Target, acyl carrier protein: MSDSFENEMRDLVSDITEVPADKLIPEADFIDDLDVDSLKAIEIVAAVEKKYRVVIPEEDIPKLRNLAEITSYVNKLRQN
Starting binder, a nanobody: QVQLQESGGGLVQAGGSLRLSCAASGTISGILSAGWYRQAPGKERELVAGITFSGSTNYADSVKGRFTISRDNAKNTVYLQMNSLKPEDTAVYYCAVKILNWGAPDPFNEYWGQGTQVTVSS

This is the structural model for those sequences.
């Protein structure tokens, strides 16, 4: 997992959620730690699909709880 | 906790158009996906059009090219534009939405509207 890709993801999430990038540490929980709501979660996943041209199944959306998880998930999809 | 308000149905002549709306209100976290279904007398309920969280759409073969589903996430509203209506489109139309409640143990909830009558006369 490269710092550059994680930083791209951090900037994307920060723009959507309006959470400052310096508070988006990799293991901070979007809901519990950062108070991100479900609409913002949907917007993040939709934006990720568009930017990286991947398909994210609806059943996987609730599993993507922090920056590290979404970054790792997208990397895995791009390798398949 | 979530209410769906359907509107836009009614009586229209063949070849005409209607726009159905489905506005979700109450304790709304976010509409993940939505669909319009219809049921004519004596027939099973069928999917007419669906739309995903990313905006991808699907349609029943019988309505392709005539109907368009869309969504306005800021208004929690889903639309069905129905053009070139035919008598066989006569049915009760139902909106269904899937809501994501991200922090909940069961994060997906599905809600249905009460239905709106569309009648297409020849």
């Amino acid at each position: 997992m490269s710092d550059s890709f994680e930083n791209e993801m951090r900037d994307l999430v920060s723009d959507i959620t309006e959470v400052p990038a310096d508070k988006l540490i990799p293991e901070a929980d979007f809901i519990d730690d950062l108070d991100v709501d479900s609409l913002k979660a949907i917007e993040i996943v939709a934006a990720v699909e568009k930017k990286y041209r991947v398909v994210i199944p609806e059943e996987d959306i609730p599993k993507l709880r922090n920056l590290a998880e979404i970054t790792s998930y997208v990397n895995k999809l791009r390798q398949n | 906790q979530v209410q769906l308000q359907e509107s836009g149905g009614g009586l229209v002549q063949a070849g005409g158009s209607l726009r159905l709306s489905c506005a979700a209100s109450g304790t709304i976290s976010g509409i993940l996906s939505a669909g319009w279904y219809r049921q004519a007398p004596g027939k099973e309920r069928e999917l007419v059009a669906g739309i995903t969280f990313s905006g991808s759409t699907n349609y029943a073969d019988s309505v392709k090219g005539r109907f368009t589903i869309s969504r306005d996430n800021a208004k929690n509203t889903v639309y069905l534009q129905m053009n070139s209506l035919k008598p066989e489109d006569t049915a009760v139309y139902y909106c269904a939405v899937k809501i994501l409640n991200w922090g909940a143990p069961d994060p997906f909830n599905e809600y249905w509207g009460q239905g709106t009558q569309v009648t297409v006369s020849s």

Acyl carrier protein carries growing fatty acid chains in bacteria. Every binding effect described here is a computer prediction, as are the structures; none of it was measured in a lab.

The nanobody reaches the target through its three variable loops, CDR1, CDR2 and CDR3, and its residues are numbered straight along the chain. The site on the target mixes two characters. One is greasy: Phe30, Ile31, Ile42, Ala46, Ile61 and Pro62. The other is acidic: Glu49, Glu58 and Glu59. In the starting model, the binder's Trp102 (CDR3) covers much of the greasy part, while its Lys98 (CDR3) pairs with the target's Glu58. Below, "the parent" is the best design so far, and each variant is compared with it.

## Phe53Met and Leu100Phe

Problem: Phe53 in CDR2 rests against the target's Val45, Ala46, Glu49, Glu58 and Ile61. Leu100 in CDR3 packs against Ser38 and Ile42, and its backbone hydrogen-bonds to Ser38. Are Phe53Met and Leu100Phe together likely to strengthen binding?

Solution: No, they probably weaken it, and by a large margin. The model finds no placement of this variant it can trust, so there are no new contacts to read. Phe100 is bulkier than leucine and may upset a close fit, but the pair can't be separated. The parent is unchanged.

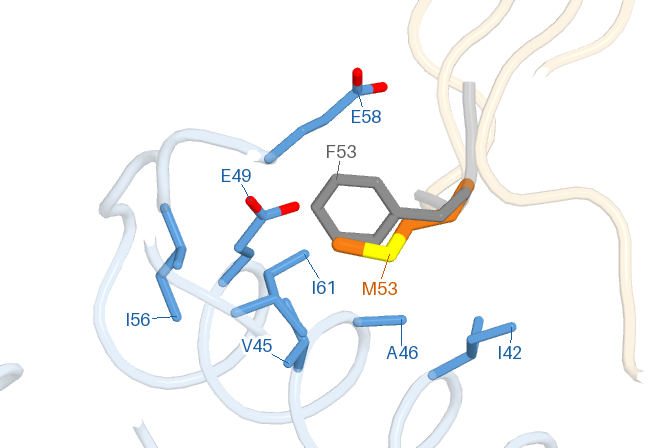
Phe53Met in close-up, with the old side chain in gray, the new one in orange and target residues including Ala46, Glu49 and Ile61 in blue. In every panel, a dashed line is a polar contact in that particular model; the text goes by what most predictions agree on, which may be fewer bonds.

## Gly30Leu, Ser33Ile, Leu100Val and Phe108Val

Problem: In CDR1, Gly30 only grazes the target's Ile42, and Ser33 hydrogen-bonds to Glu58. In CDR3, Leu100 contacts Ser38 and Ile42, and Phe108 lies against Glu58, Glu59 and Pro62. Relative to the parent, is the variant with Gly30Leu, Ser33Ile, Leu100Val and Phe108Val a tighter or a looser binder?

Solution: Much looser, by prediction. Again the modelled complex is too uncertain to interpret. One plausible cost is Ile33, whose side chain cannot hydrogen-bond to Glu58 as serine does. With four mutations at once, that remains a guess. None is kept.

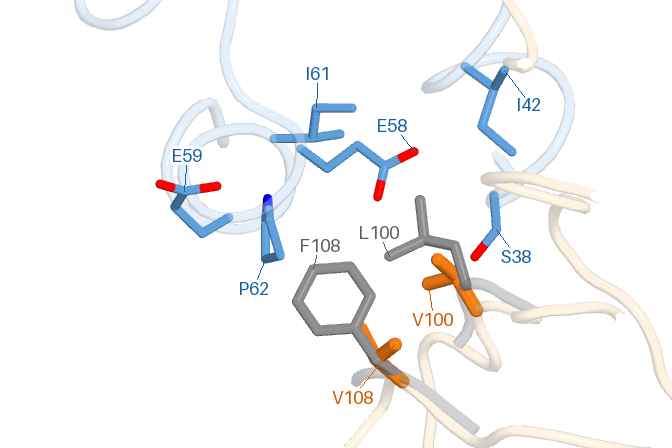
Leu100Val and Phe108Val, laid onto the earlier design's pose, near the target's Ser38, Ile42, Glu58 and Pro62.

## Thr52Arg

Problem: Thr52 in CDR2 has no steady contact with the target. Sort Thr52Arg into one of three bins: stronger binder, weaker binder, or no change.

Solution: Stronger binder, the model predicts. Arg52 forms a salt bridge with the target's Glu49 and a hydrogen bond to the backbone of Ile56. In exchange, Phe53 lets go of Glu58 and Ser54 loses its hydrogen bond to Glu49. A positive side chain beside an acidic one probably accounts for the gain, and here a single mutation carries it. Arg52 joins the parent.

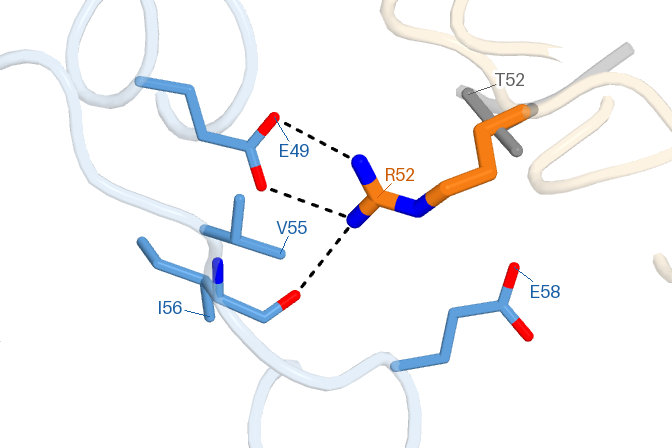
Thr52Arg beside the target's Glu49, Val55, Ile56 and Glu58.

## Ser33Arg and Phe53Leu

Problem: Ser33 still hydrogen-bonds to the target's Glu58. Phe53 now packs against Ile42, Val45, Ala46, Glu49 and Ile61. Can the variant with Ser33Arg and Phe53Leu out-bind the parent?

Solution: No, it is predicted to fall far short. No reliable pose comes out of the modelling. Arginine's charge ought to suit Glu58, so its bulk in place of a small serine is the likelier difficulty, though Phe53Leu may share the blame. The parent stands.

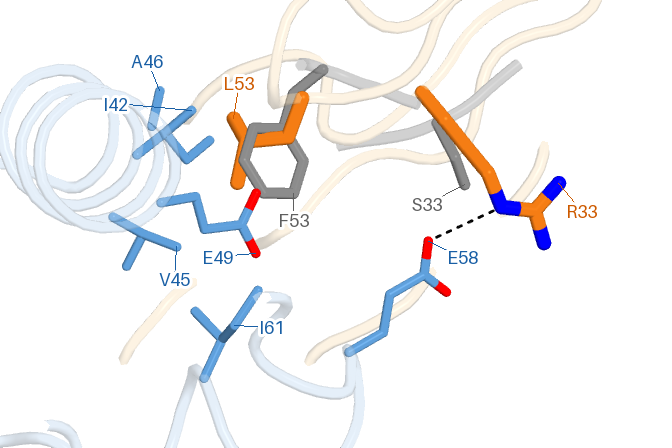
Ser33Arg and Phe53Leu near the target's Ile42, Ala46, Glu49 and Glu58.

## Ser29Phe and Gly30Ala

Problem: Ser29 in CDR1 shares a backbone-to-backbone hydrogen bond with the target's Leu39, and its neighbor Gly30 just brushes Ile42. Thinking about Ser29Phe and Gly30Ala for the binder. Worth it?

Solution: Not for binding; no real change is expected. Phe29 makes only glancing contact with Ser38 and Leu39, and the backbone bond is gone. Ala30 packs against Ser38 and Ile42, while Leu100 loses its packing on Ser38. The small gains and losses may simply cancel. Neither mutation is carried forward.

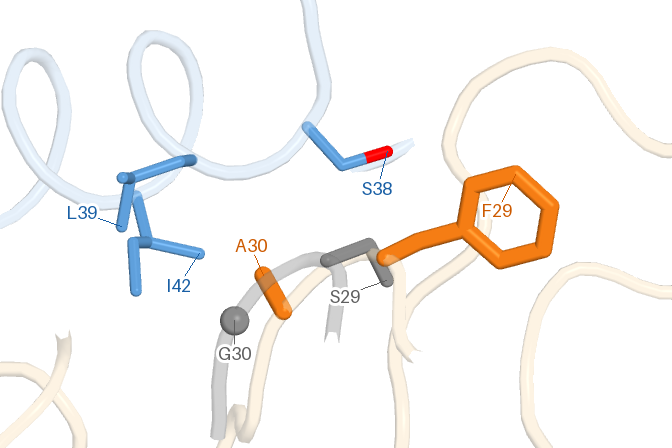
Ser29Phe and Gly30Ala beside the target's Ser38, Leu39 and Ile42.

## Lys98Tyr

Problem: Lys98 in CDR3 forms a salt bridge with the target's Glu58. Is Lys98Tyr likely to strengthen binding?

Solution: No, it probably weakens binding severely. The model can no longer settle on how the two proteins meet. Tyrosine has no positive charge to offer Glu58, which is the likely reason, and no other mutation clouds the comparison. Lys98 stays.

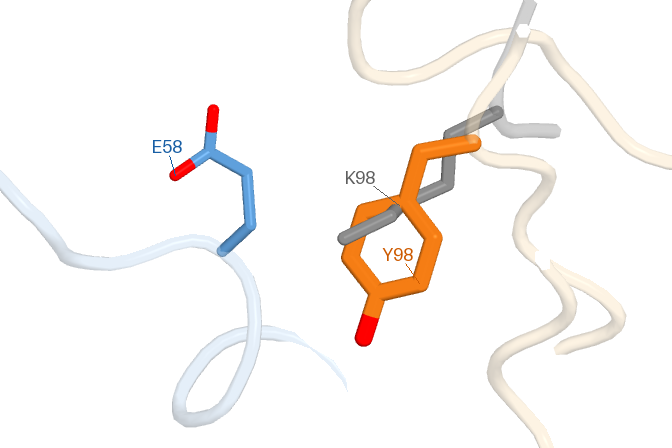
Lys98Tyr beside the target's Glu58.

## Arg52Thr, Trp102Tyr, Pro107Val and Phe108Ser

Problem: Arg52 holds the target's Glu49 and the backbone of Ile56. Trp102 packs against Phe30, Ile31, Val36, Ser38, Ala41, Pro62 and Arg65, with hydrogen bonds to Ser38 and Pro62. Pro107 touches Pro62, and Phe108 covers Glu58, Glu59 and Pro62. Relative to the parent, is the variant with Arg52Thr, Trp102Tyr, Pro107Val and Phe108Ser tighter or looser?

Solution: Much looser, in the prediction. This time there are contacts to read: Tyr102 keeps only Ile31, Pro62 and Arg65, and the other three new residues hold nothing steadily. Ser54 recovers its bond to Glu49, but the backbone bonds of Ser29 and Leu100 disappear. The combined loss of greasy surface and charge probably outweighs the gains. The parent keeps all four original residues.

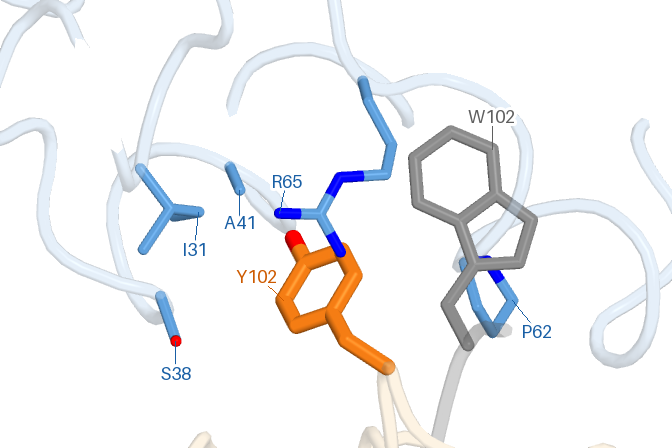
Trp102Tyr, with the old binder laid onto the new pose, near the target's Ile31, Ala41, Pro62 and Arg65.

## Ser33Arg, Arg52Lys, Phe53His and Leu100Tyr

Problem: These four residues cover the target's acidic and greasy surfaces together: Ser33 bonds to Glu58, Arg52 to Glu49 and Ile56, Phe53 packs around Ala46, and Leu100 sits on Ser38 and Ile42. Sort the set Ser33Arg, Arg52Lys, Phe53His and Leu100Tyr into one of three bins: stronger binder, weaker binder, or no change.

Solution: Weaker binder, with a large predicted drop. The pose is not dependable. Lys52 keeps the positive charge, so lost charge is a poor explanation; the bulkier residues at 33 and 100 may fit badly. Nothing isolates the cause, and nothing is adopted.

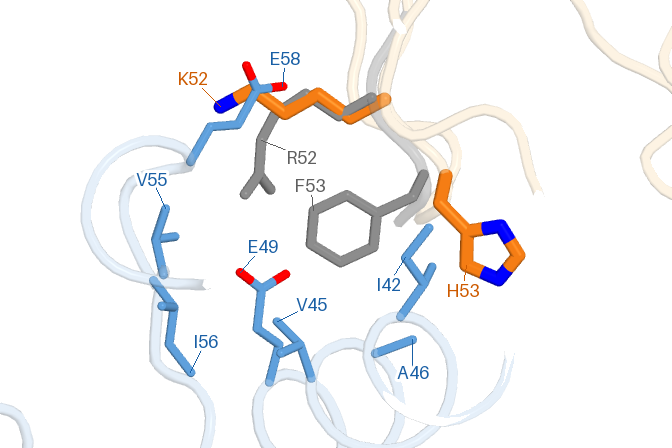
Arg52Lys and Phe53His, laid onto the earlier design's pose, near the target's Ala46, Glu49, Ile56 and Glu58.

## Leu32Tyr, Phe53Met, Trp102Tyr and Phe108Lys

Problem: Leu32 in CDR1 packs on the target's Ile42. Phe53 covers the patch around Ala46, Trp102 spans the greasy surface from Phe30 to Arg65, and Phe108 lies on Glu58, Glu59 and Pro62. Can the variant with Leu32Tyr, Phe53Met, Trp102Tyr and Phe108Lys out-bind the parent?

Solution: No, it falls far short in the prediction, with no convincing arrangement at the interface. Tyrosine is smaller than tryptophan and may cover less of the greasy surface, but four mutations share this result. The parent is untouched.

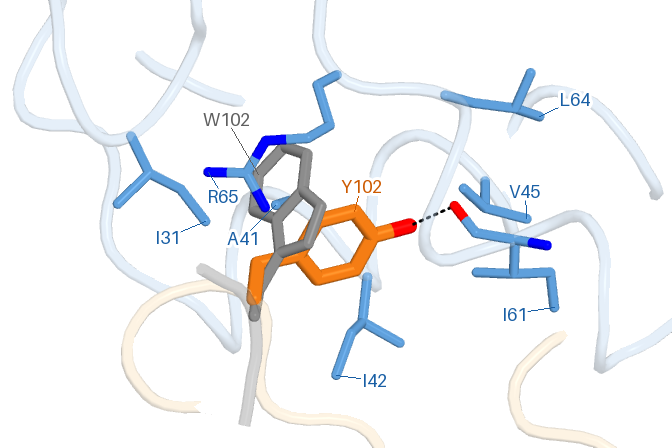
Trp102Tyr near the target's Ile31, Ala41, Leu64 and Arg65.

## Arg52Phe, Ser54Thr, Lys98Gly and Gly103Pro

Problem: Arg52 pairs with the target's Glu49, and Lys98 with Glu58. Ser54 in CDR2 grazes Glu49, and Gly103 in CDR3 lightly meets Ile31 and Arg65. Thinking about Arg52Phe, Ser54Thr, Lys98Gly and Gly103Pro for the binder. Worth it?

Solution: Probably not; binding is predicted to fall a long way, and the modelled pose is unreliable. Two positive charges facing glutamates vanish together, a likely part of the problem. The parent keeps its residues.

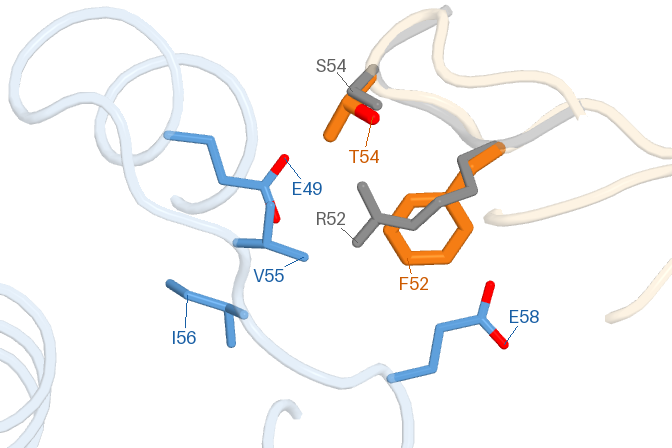
Arg52Phe and Ser54Thr, laid onto the earlier design's pose, near the target's Glu49, Val55, Ile56 and Glu58.

## Leu32Lys

Problem: Leu32 packs on the target's Ile42. Is Leu32Lys likely to strengthen binding?

Solution: No, it probably weakens it greatly. The model loses its grip on the complex after this one mutation. Lysine places a charge where leucine met a greasy isoleucine, a likely mismatch even with Glu58 in the neighborhood. Leu32 remains.

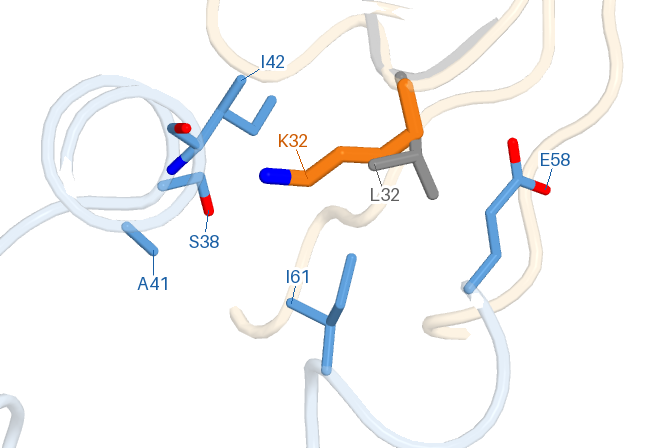
Leu32Lys, laid onto the earlier design's pose, near the target's Ser38, Ile42, Glu58 and Ile61.

## Ala34Met and Asn109Lys

Problem: Neither Ala34 in CDR1 nor Asn109 in CDR3 has a steady contact with the target. Relative to the parent, is the variant with Ala34Met and Asn109Lys a tighter or a looser binder?

Solution: Tighter, the model predicts. Yet Met34 and Lys109 don't touch the target steadily either. The changes appear nearby: Arg52 adds a salt bridge with Glu58 and packs on Val55, Leu32 reaches Ile61, and Phe53 gives up Val45, Glu49 and Ile61. An indirect effect is possible, but the contacts don't show how it would arise, or which mutation matters. Both enter the parent.

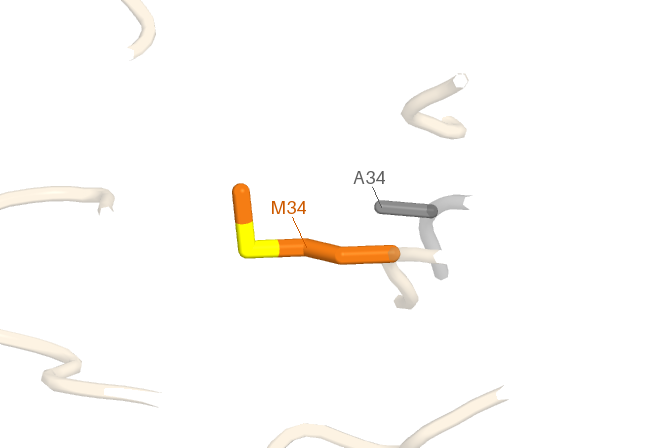
Ala34Met, with no target residue close enough to be drawn.

## Ser54Arg and Asn101Asp

Problem: Ser54 now packs on the target's Ala46 and Lys50 and hydrogen-bonds to Glu49. Asn101 in CDR3 only skims Ser38. Sort Ser54Arg with Asn101Asp into one of three bins: stronger binder, weaker binder, or no change.

Solution: Weaker binder, by prediction. Arg54 does gain a salt bridge with Glu49 and bonds to the backbone of Ala46, while Asp101 still only skims Ser38. Elsewhere, Ser29 loses its bond to Leu39, Leu32 its contact with Ile61, and Arg52 its packing on Val55. Those losses may cost more than the extra charge pair returns. The parent keeps Ser54 and Asn101.

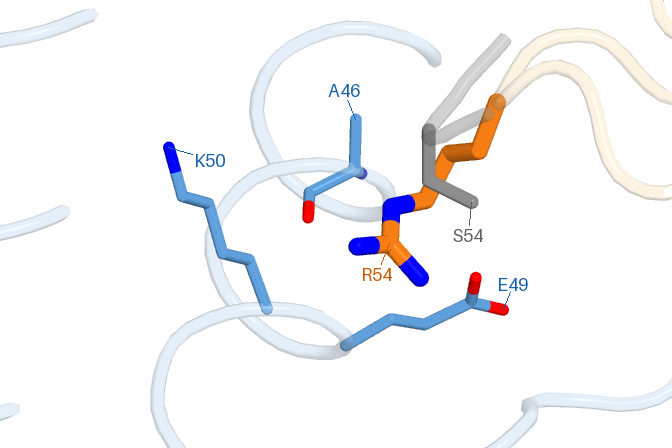
Ser54Arg beside the target's Ala46, Glu49 and Lys50.

## Gly30Trp, Ile31Ala, Ser54Lys and Asn101Ser

Problem: Gly30 and Ile31 in CDR1 both lightly touch the target's Ile42. Ser54 is bonded to Glu49, and Asn101 is at the edge of Ser38. Can the variant with Gly30Trp, Ile31Ala, Ser54Lys and Asn101Ser out-bind the parent?

Solution: No, it falls far short by prediction, and its pose can't be trusted. Tryptophan is vastly larger than glycine and may not fit at position 30, though any of the four could contribute. All are dropped.

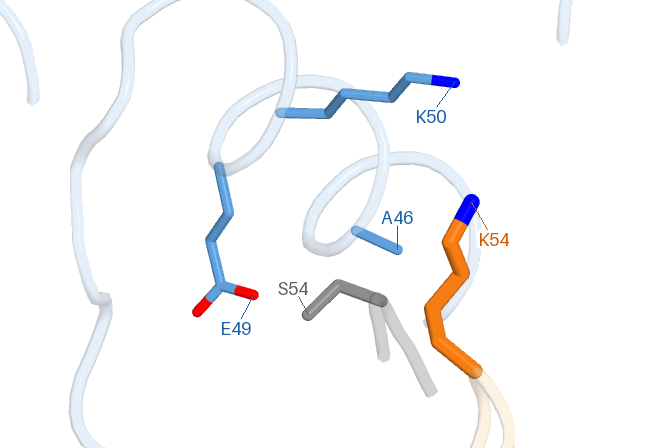
Ser54Lys beside the target's Ala46, Glu49 and Lys50.

## Gly103Tyr

Problem: Gly103, next to Trp102 in CDR3, makes slight contact with the target's Ile31 and Arg65. Thinking about Gly103Tyr for the binder. Worth it?

Solution: Probably not; binding is predicted to fall. Tyr103 does pack on Ile31, but Leu100 loses its backbone bond to Ser38 and Trp102 its contact with Val36. The large ring may disturb its neighbors more than it helps. Gly103 stays.

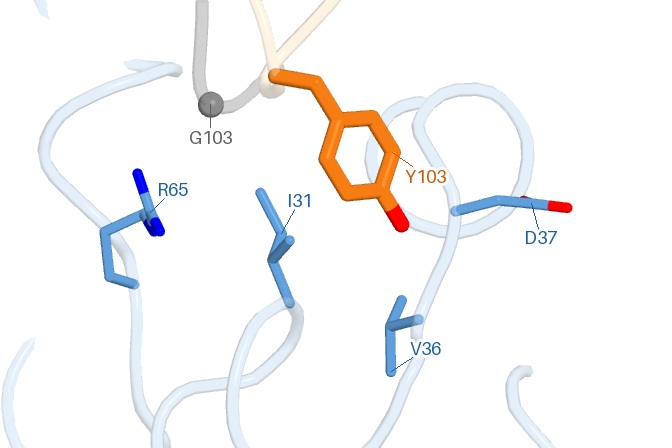
Gly103Tyr near the target's Ile31, Val36, Asp37 and Arg65.

## Ser29Arg, Gly30Ala, Phe53Ala and Ser56Tyr

Problem: Ser29 has its backbone bond to the target's Leu39, and Gly30 skims Ile42. Phe53 now packs on Leu39, Ile42, Glu43 and Ala46, while Ser56 in CDR2 has no steady contact. Are Ser29Arg, Gly30Ala, Phe53Ala and Ser56Tyr together likely to strengthen binding?

Solution: Yes, likely. Tyr56 packs on the target's Glu49, Arg53 and Val55 and hydrogen-bonds to the backbone of Glu49. Ala30 packs on Ser38, and Ser54 adds packing on Glu49. Arg29 and Ala53 make only light contact, and the bond to Leu39 is lost. Tyr56's large, polar ring may make up for the missing phenylalanine, but the four are never separated. All four are carried forward.

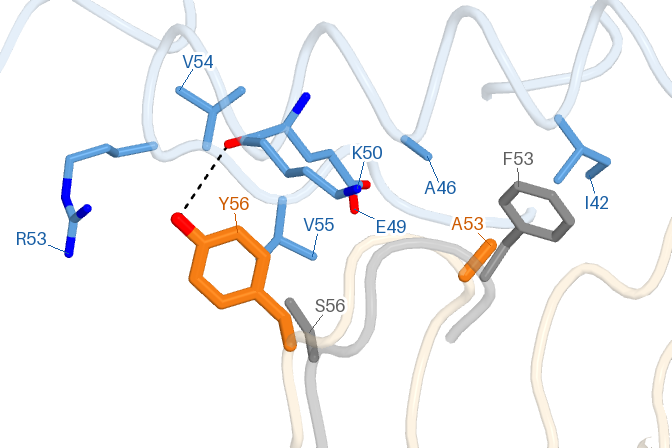
Phe53Ala and Ser56Tyr near the target's Ala46, Glu49, Arg53 and Val55.

## The finished design

This last variant is the best overall, and it is predicted to bind far better than the starting nanobody. It carries Ser29Arg, Gly30Ala, Ala34Met, Thr52Arg, Phe53Ala, Ser56Tyr and Asn109Lys.

Final binder: QVQLQESGGGLVQAGGSLRLSCAASGTIRAILSMGWYRQAPGKERELVAGIRASGYTNYADSVKGRFTISRDNAKNTVYLQMNSLKPEDTAVYYCAVKILNWGAPDPFKEYWGQGTQVTVSS

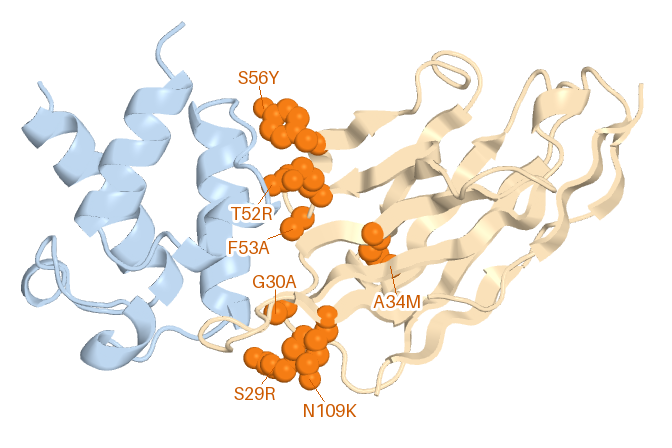
The whole final complex, with the target in pale blue, the binder in pale orange and the side chains that differ from the start as orange spheres.

## What this target wants from a binder

The predictions favor positive charge at two binder positions. Arg52 faces the target's Glu49 and Glu58, and Lys98 faces Glu58; single mutations support both. Charge alone is not enough, however: the variants with arginine at 33, or with arginine or lysine at 54, all lose. Small serines that hydrogen-bond to the glutamates look safer there, though each loss came with other mutations.

The greasy surface favors matching side chains. Leu32 has the clearest support, since lysine alone there is predicted to be very costly. Trp102, Leu100 and Phe108 make broad contacts, and every variant that replaces them loses, but always in company, so their separate worth is unproven.

Position 53 is more forgiving than it first appears. Methionine, leucine and histidine all sit in losing combinations, yet alanine sits in a winning one alongside Tyr56. A large aromatic residue at 56 looks promising, but it is untested alone.

Near the edges, small is the safer choice. Position 30 accepts alanine, while leucine and tryptophan appear only in losing sets, and tyrosine alone at 103 is predicted to hurt. The backbone bond from position 29 seems dispensable, as the best design does without it. Finally, Met34 and Lys109 are a reminder that residues without steady contacts can accompany a predicted gain that the interface doesn't explain.